Student: The target is the 2Fe-2S ferredoxin-type domain of the corrinoid activation enzyme RamQ from Eubacterium limosum.

Target sequence: MRVLFPLLEEEIDVSQESLVSDVCASIGLPLNLVCGGKGRCKKCLVNVKENGEMKEVLACQYSVSDGMEIYASREQ

Starting nanobody, numbered sequentially along the chain: EVQVVESGGGLVQPGGSLRLSCAASGFTYPASRILYAWYRQAPGNQHERVAIIYTSTITSYRDSVKGRFTISRDNAKNTGYLQMNSLKSEDTAVYYCATGALPPGGRFSDEEYWGQGTQVTVSS

Computed backbone of the complex, before any changes:
């Protein structure tokens, strides 16, 4: 499964079904998950492009798909 | 004390294969939380990242090596691997393994550790 990070100019391979938040954390982009990944606080919203459609999703509840673009960036 | 030791370099003909190993020891974290990255540097060039394995399921490759190189890991042995197939003369370089306790946020953290490097030479 190919997942792209256009703002980082990175392309990664994810070999199993994974949440957007888990993939981001694994590559050093931890999202703020104050609610423990339950989606109640909406602080893990991230823009993704999937099948040509840009949408805003809860990273802690949304699975990556082949060819998905995740518009996450690094913060200081 | 963290130690990183590369092995598996050598001289090979174009089209040949090599498997590099990166033995890591001395981490206080579980093996599953150690990432492995391979960098290379040819004389006169800047070093460049070849491949990185963040987890057993999450990897990234430099475009010029995709489909030819495969990064993997064996957590039971605290070892990362780079299988290099279809080698070309432009792959000639010193290959360095870099490891860390946490994935870097697009750069290595203060706990980044590097081996001494292993020479890979692709020549007929």
């Amino acid at each position: 499964m190919r997942v792209l990070f256009p703002l980082l100019e990175e392309e990664i391979d994810v070999s199993q079904e994974s949440l957007v938040s888990d993939v981001c954390a694994s590559i050093g982009l931890p999202l703020n998950l104050v609610c423990g990944g339950k989606g109640r606080c909406k602080k893990c919203l991230v823009n993704v492009k999937e099948n040509g459609e840009m949408k805003e999703v809860l990273a802690c509840q949304y699975s990556v798909s082949d060819g998905m673009e995740i518009y996450a960036s690094r913060e200081q | 004390e963290v130690q990183v030791v590369e092995s598996g370099g050598g001289l090979v003909q174009p089209g040949g294969s090599l498997r590099l190993s990166c033995a890591a020891s001395g981490f206080t974290y579980p093996a599953s939380r150690i990432l492995y990255a391979w960098y290379r540097q040819a004389p006169g060039n800047q070093h460049e990242r070849v491949a990185i394995i963040y987890t057993s399921t999450i990897t990234s490759y430099r475009d010029s090596v995709k489909g030819r190189f495969t990064i993997s890991r064996d957590n039971a042995k605290n070892t990362g691997y780079l299988q290099m197939n279809s080698l070309k003369s432009e792959d000639t370089a010193v290959y360095y393994c870099a490891t860390g306790a946490l994935p870097p946020g697009g750069r290595f953290s203060d706990e980044e550790y590097w081996g001494q490097g292993t020479q890979v030479t692709v020549s007929s």

Tutor: All structures and outcomes here are computed predictions, without experimental confirmation.

Student: In the first trial, is the binder's Thr57→His with Leu102→Lys an upgrade?

Tutor: No, a predicted downgrade. Thr57, in CDR2, forms a backbone-to-backbone hydrogen bond with target Ser15 and rests against target Gln16, while Leu102, in CDR3, has no stable contact. The variant cannot be placed reliably on the target. That makes His57 the likelier culprit, though the substitutions are not separated.

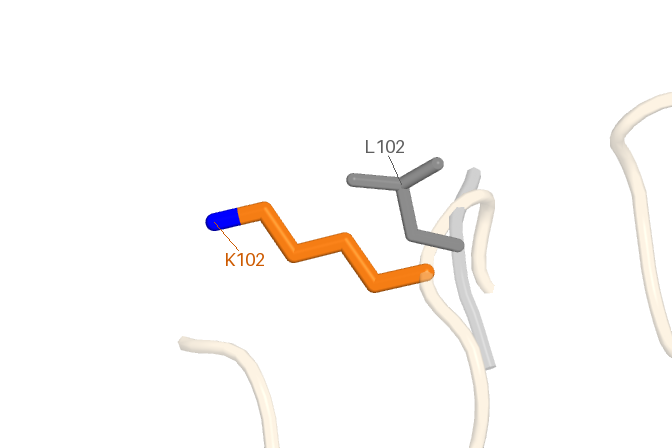
Leu102→Lys is overlaid on the earlier pose, with the old side chain gray and the new one orange; target residues, blue when drawn, are too distant here. Throughout, dashed lines are the polar contacts of just the one model drawn; a bond that most other predictions lack is treated as absent in the text.

Student: Do Thr59→Asn, Ser60→Tyr and Gly106→Glu make a better or a worse binder?

Tutor: A worse binder, by prediction. In CDR2, Thr59 pairs its backbone with target Asp13, and Ser60 hydrogen-bonds to target Glu10 and the Glu11 backbone while touching Ile12. Gly106, in CDR3, grazes target Ile27 and Arg74. No dependable pose remains. Tyrosine may be too bulky where the chains run so close, but any of the three could contribute.

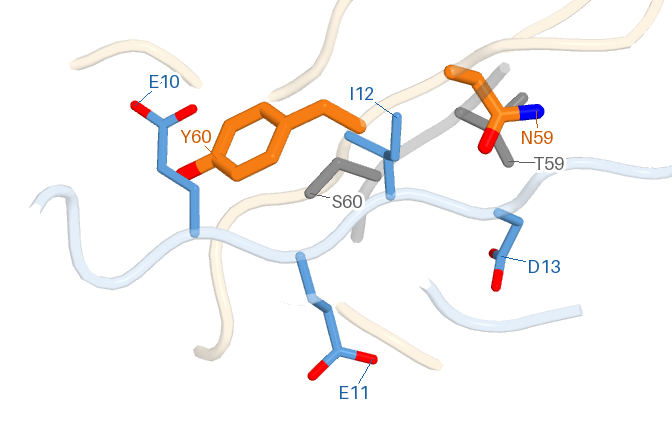
Ser60→Tyr and Thr59→Asn are shown with target Glu10, Glu11, Ile12 and Asp13.

Student: Would a variant with Tyr54→Gly, Thr55→Gln and Pro103→Tyr be preferred over the starting design?

Tutor: No, the starting design is predicted to bind better. In CDR2, Tyr54 lies against Ser26 and Ile27 of the target's helix, and Thr55 brushes that serine. Pro103, in CDR3, has no steady partner. Glycine removes the aromatic ring entirely, which may be why the variant's placement is uncertain.

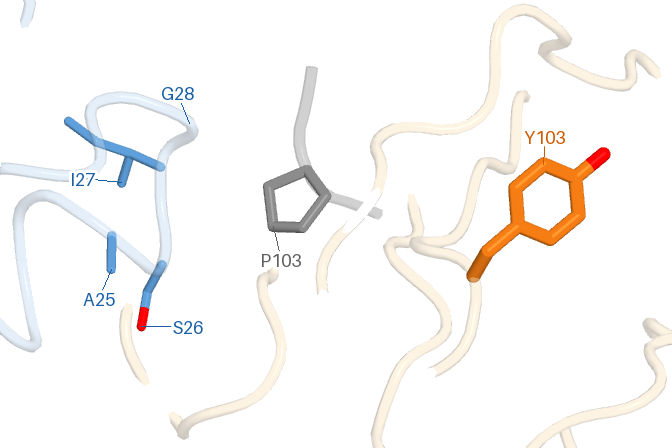
Pro103→Tyr is overlaid on the earlier pose beside target Ala25, Ser26, Ile27 and Gly28.

Student: If we make Ser32→Asp, Tyr61→Ser and Leu102→Lys, do we lose affinity?

Tutor: No, we gain predicted affinity, and all three carry forward. Position 32, in CDR1, stays out of steady contact, and position 61, in CDR2, skims target Asp13 with either residue. The longer Lys102 just reaches target Ser26, while binder Ile58 loses its packing against target Ile12. These small shifts do not clearly explain the gain.

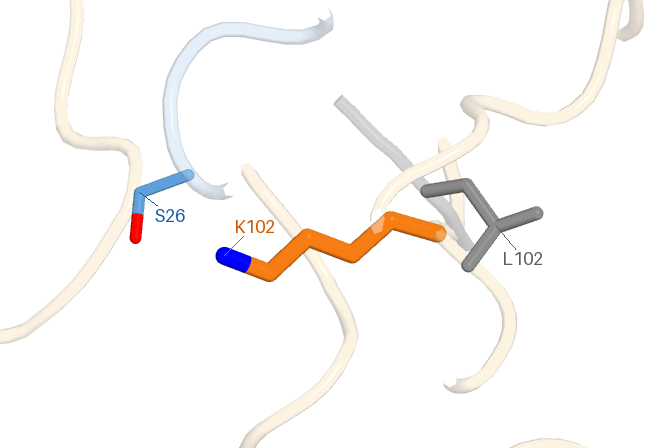
Leu102→Lys is shown with target Ser26.

Student: Is Thr57→His with Ile58→Val an upgrade?

Tutor: No, a large predicted downgrade. In the best design so far, Thr57 hydrogen-bonds to target Ser15, and its CDR2 neighbour Ile58 sits against target Val23 and Ser26. The variant has no reliable pose. A histidine ring might disturb the backbone pairing, although the shorter valine could also matter.

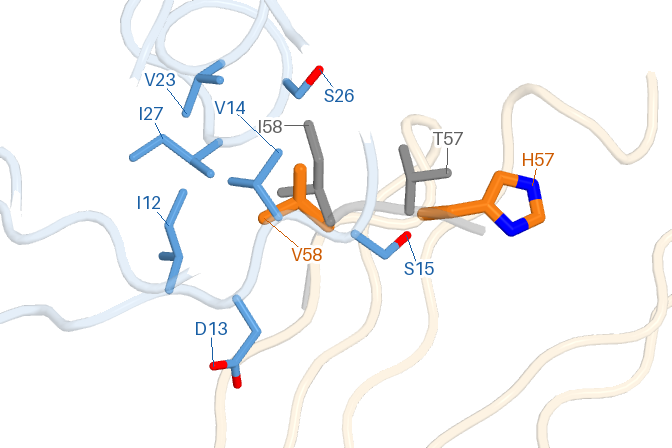
Ile58→Val and Thr57→His are overlaid on the earlier pose, near target residues including Ser15, Val23 and Ser26.

Student: Could you assess whether Tyr29→Phe with Thr57→His gives a better or a worse binder?

Tutor: A far worse binder, as modelled, with no trustworthy placement. Binder Tyr29, in CDR1, has no regular contact to lose, so suspicion again falls on replacing the compact threonine beside target Ser15 and Gln16.

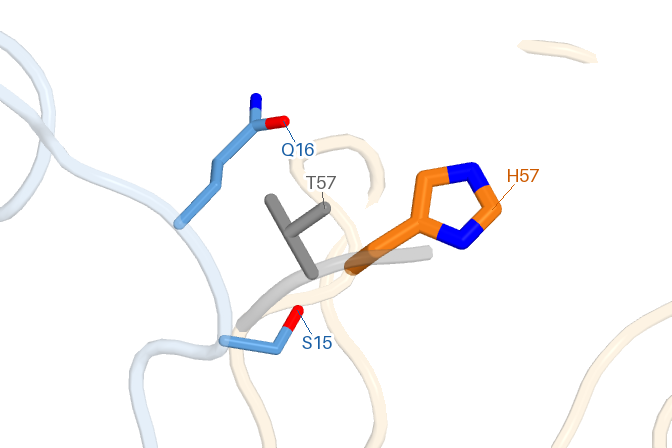
Thr57→His is overlaid on the earlier pose beside target Ser15 and Gln16.

Student: Would Ile34→Val, Leu35→Arg and Thr57→His be preferred over the best design so far?

Tutor: No, the best design so far is expected to bind far better. Neither Ile34 nor Leu35, both in CDR1, steadily touches the target, whereas Thr57 pairs with target Ser15. The pose is again unresolved. Threonine's branched side chain favors an extended backbone, and histidine may support that shape less well.

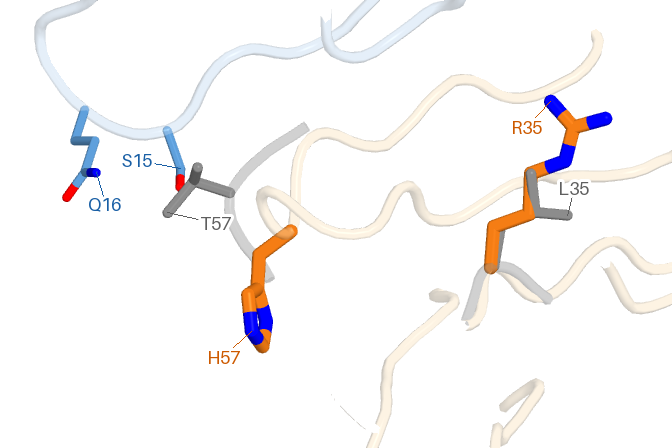
Thr57→His and Leu35→Arg are overlaid on the earlier pose, with target Ser15 and Gln16.

Student: If we make Tyr36→Phe and Ser56→Glu, do we lose affinity?

Tutor: No, predicted affinity stays about the same, and neither substitution is adopted. Position 36, in CDR1, has no stable contact with or without its hydroxyl. Position 56, in CDR2, only grazes target Ser15 either way, so the added charge apparently finds little to interact with.

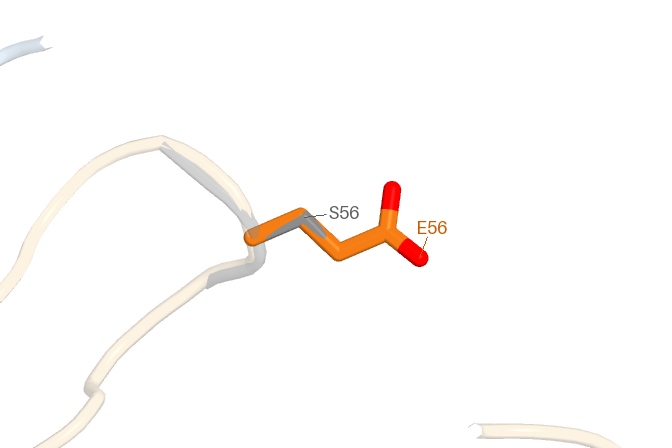
Ser56→Glu is shown with no target residue close enough to draw.

Student: Is Thr55→His with Phe108→Gln an upgrade?

Tutor: No, a steep downgrade in the prediction. Thr55 only brushes target Ser26, but Phe108, in CDR3, covers target Ile27 and Gly28. The variant finds no convincing pose. Polar glutamine is plausibly a poor replacement for a flat ring on that nonpolar patch, though His55 may share the blame.

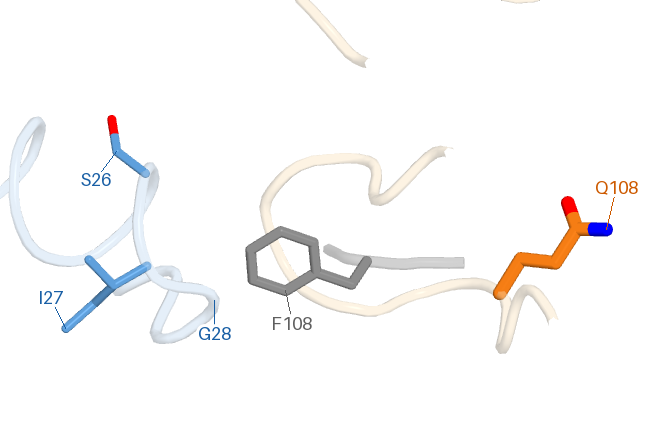
Phe108→Gln is overlaid on the earlier pose beside target Ser26, Ile27 and Gly28.

Student: Do Tyr54→Lys and Phe108→Pro turn this into a better or a worse binder?

Tutor: A much worse binder, by prediction. Both original rings press on target Ile27, with Tyr54 also meeting target Ser26 and Phe108 target Gly28. Lysine brings charge to that patch and proline constrains the loop, so either could explain why no clear pose emerges.

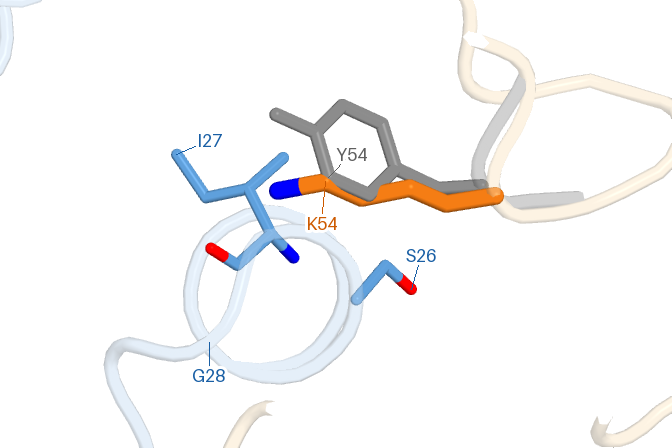
Tyr54→Lys is overlaid on the earlier pose beside target Ser26, Ile27 and Gly28.

Student: Would Tyr54→Val with Ser60→Trp be preferred for engaging the target?

Tutor: No, the best design so far has far better predicted binding. The variant's placement is unreliable. Valine may fall short of target Ser26 and Ile27, which tyrosine reaches, while tryptophan may crowd the spot where serine meets target Ile12 and the Glu11 backbone.

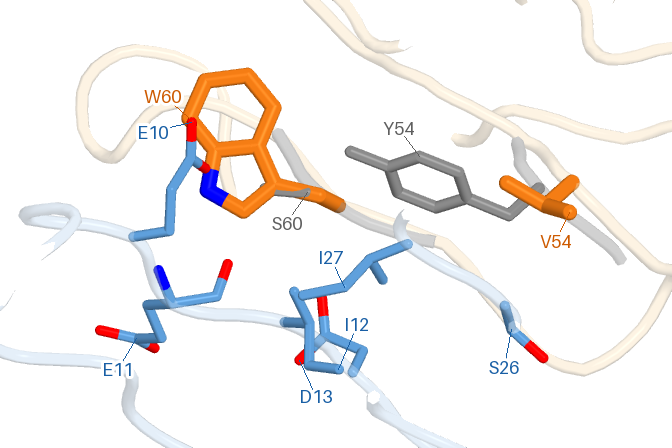
Ser60→Trp and Tyr54→Val are overlaid on the earlier pose, with target Glu10 through Asp13, Ser26 and Ile27.

Student: If we make Ile58→Val and Gly100→Thr, do we lose affinity?

Tutor: No, modelled affinity rises, and both are kept. Val58 retains isoleucine's contact with target Ser26 but gives up target Val23. Position 100, in CDR3, has no steady contact before or after. The contacts leave the gain unexplained, but valine's acceptance here points to His57 as the problem in their earlier pairing.

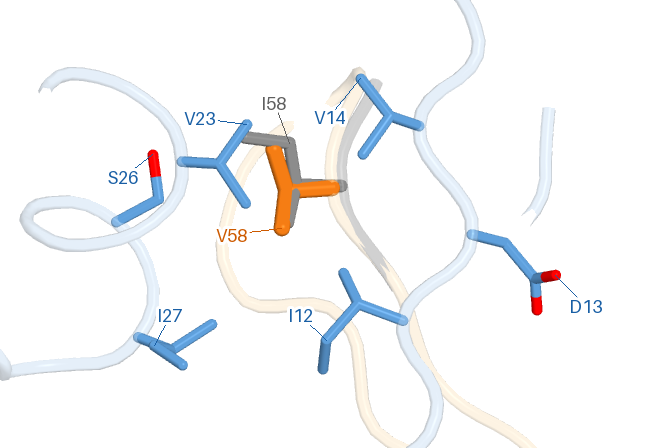
Ile58→Val is shown with target Ile12, Asp13, Val14, Val23, Ser26 and Ile27.

Student: Is the combination of Tyr54→Leu, Ser56→Leu and Val58→Ile an upgrade?

Tutor: No, a large predicted downgrade. Beforehand, Tyr54 and Val58 lean on the target's helix and Ser56 skims target Ser15; afterwards, the pose is uncertain. Earlier designs accommodate Ile58, and position 56 accepts glutamate, so losing tyrosine is the leading suspect. Hydrophobicity alone may not replace its ring.

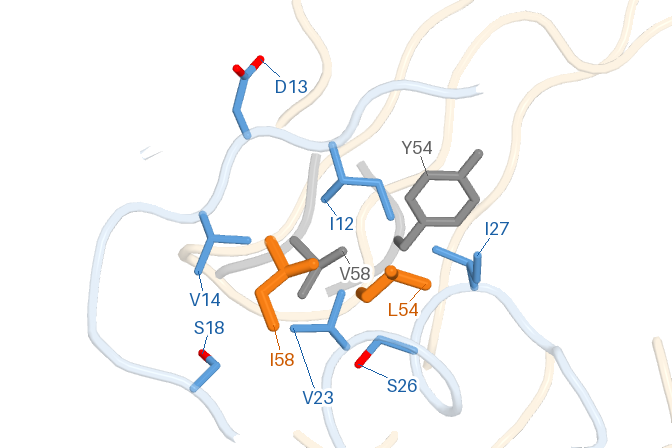
Val58→Ile and Tyr54→Leu are shown with target residues including Ile12, Val23, Ser26 and Ile27.

Student: Could you assess whether Pro103→Ile with Pro104→Ser makes a better or a worse binder?

Tutor: A better binder, as computed, and both carry forward. Neither CDR3 position holds a steady contact before or after, but binder Thr55 now settles against target Ser26. Removing the rigid prolines may let the loops adjust, an indirect effect.

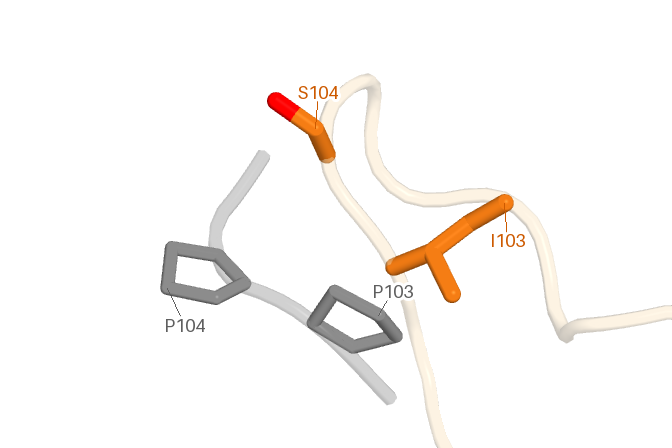
Pro103→Ile and Pro104→Ser are shown with no target residue close enough to draw.

Student: Would Thr57→Gly, Val58→Ile and Lys102→Leu be preferred over the best design so far?

Tutor: No, the best design so far is predicted to bind far better. There, Thr57 pairs with target Ser15, Val58 touches target Ser26, and Lys102 hydrogen-bonds to the backbone of target Ala25. The variant lacks a dependable pose. Glycine may loosen the paired backbone, and leucine's side chain cannot donate a hydrogen bond.

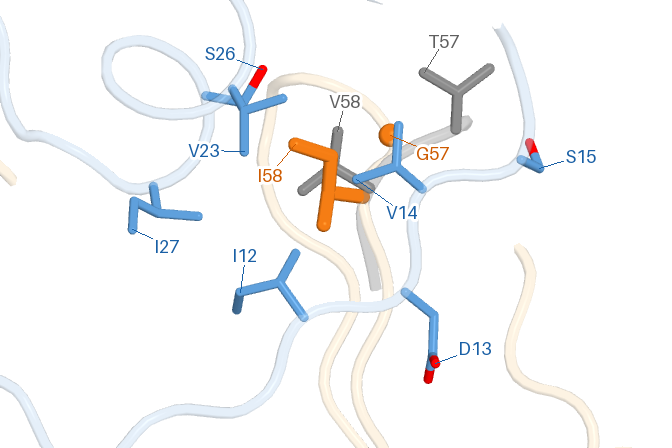
Val58→Ile and Thr57→Gly are overlaid on the earlier pose, near target residues including Ser15, Val23 and Ser26.

Student: If we make Ile34→Val, Leu35→Arg and Ser104→Pro, do we lose affinity?

Tutor: No, we gain predicted affinity, and all three stay. None of these positions steadily contacts the target in either form, but binder Arg107 now rests on target Pro30, perhaps because the restored proline reshapes CDR3. The same CDR1 substitutions fare badly alongside His57, which further implicates that histidine.

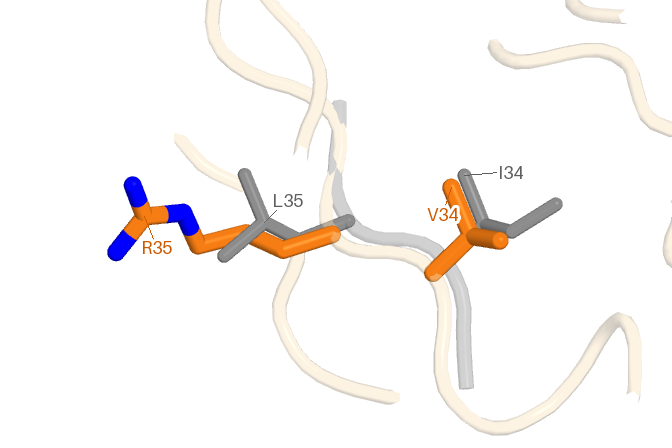
Ile34→Val and Leu35→Arg are shown with no target residue close enough to draw.

Student: Which design is best overall?

Tutor: This last one, predicted to be far better than the start. It carries Ser32→Asp, Ile34→Val, Leu35→Arg, Ile58→Val, Tyr61→Ser, Gly100→Thr, Leu102→Lys and Pro103→Ile, and its interface is modelled with confidence.

Final sequence: EVQVVESGGGLVQPGGSLRLSCAASGFTYPADRVRYAWYRQAPGNQHERVAIIYTSTVTSSRDSVKGRFTISRDNAKNTGYLQMNSLKSEDTAVYYCATTAKIPGGRFSDEEYWGQGTQVTVSS

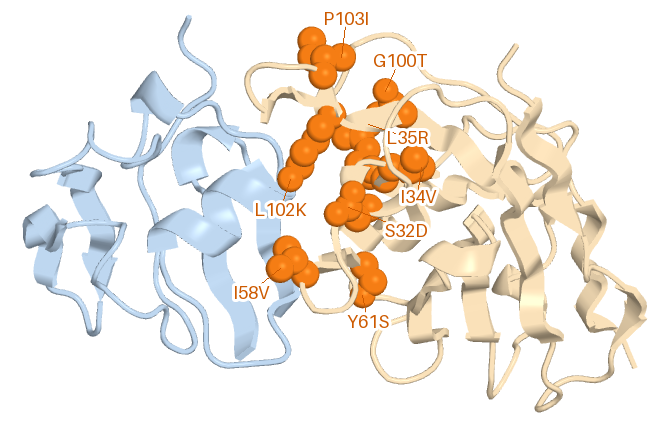
The final complex shows the target in pale blue and the binder in pale orange, with side chains that differ from the start as orange spheres.

Student: What does this target want from a binder?

Tutor: The predictions favor a CDR2 that runs along the target's strand, with compact side chains at binder positions 57 to 60. Thr57 and Thr59 pair backbones with target Ser15 and Asp13, Ser60 bonds to the backbone of target Glu11, and Val58, like Thr55, meets target Ser26.

They also favor aromatic rings at binder positions 54 and 108 around target Ile27, with Lys102 reaching the backbone of target Ala25 and Arg107 lying on target Pro30. Positive framework residues suit the acidic strand: Arg49 forms a salt bridge with target Glu10, and Lys66 with target Glu11 and Asp13. Binder Asp63 sits near the like-charged target Glu11, a possible but untested liability.

Because the substitutions come in groups, individual roles remain inferences. Still, the predictions favor avoiding histidine or glycine at binder position 57, bulky rings at 60, and the loss of either aromatic ring at 54 or 108.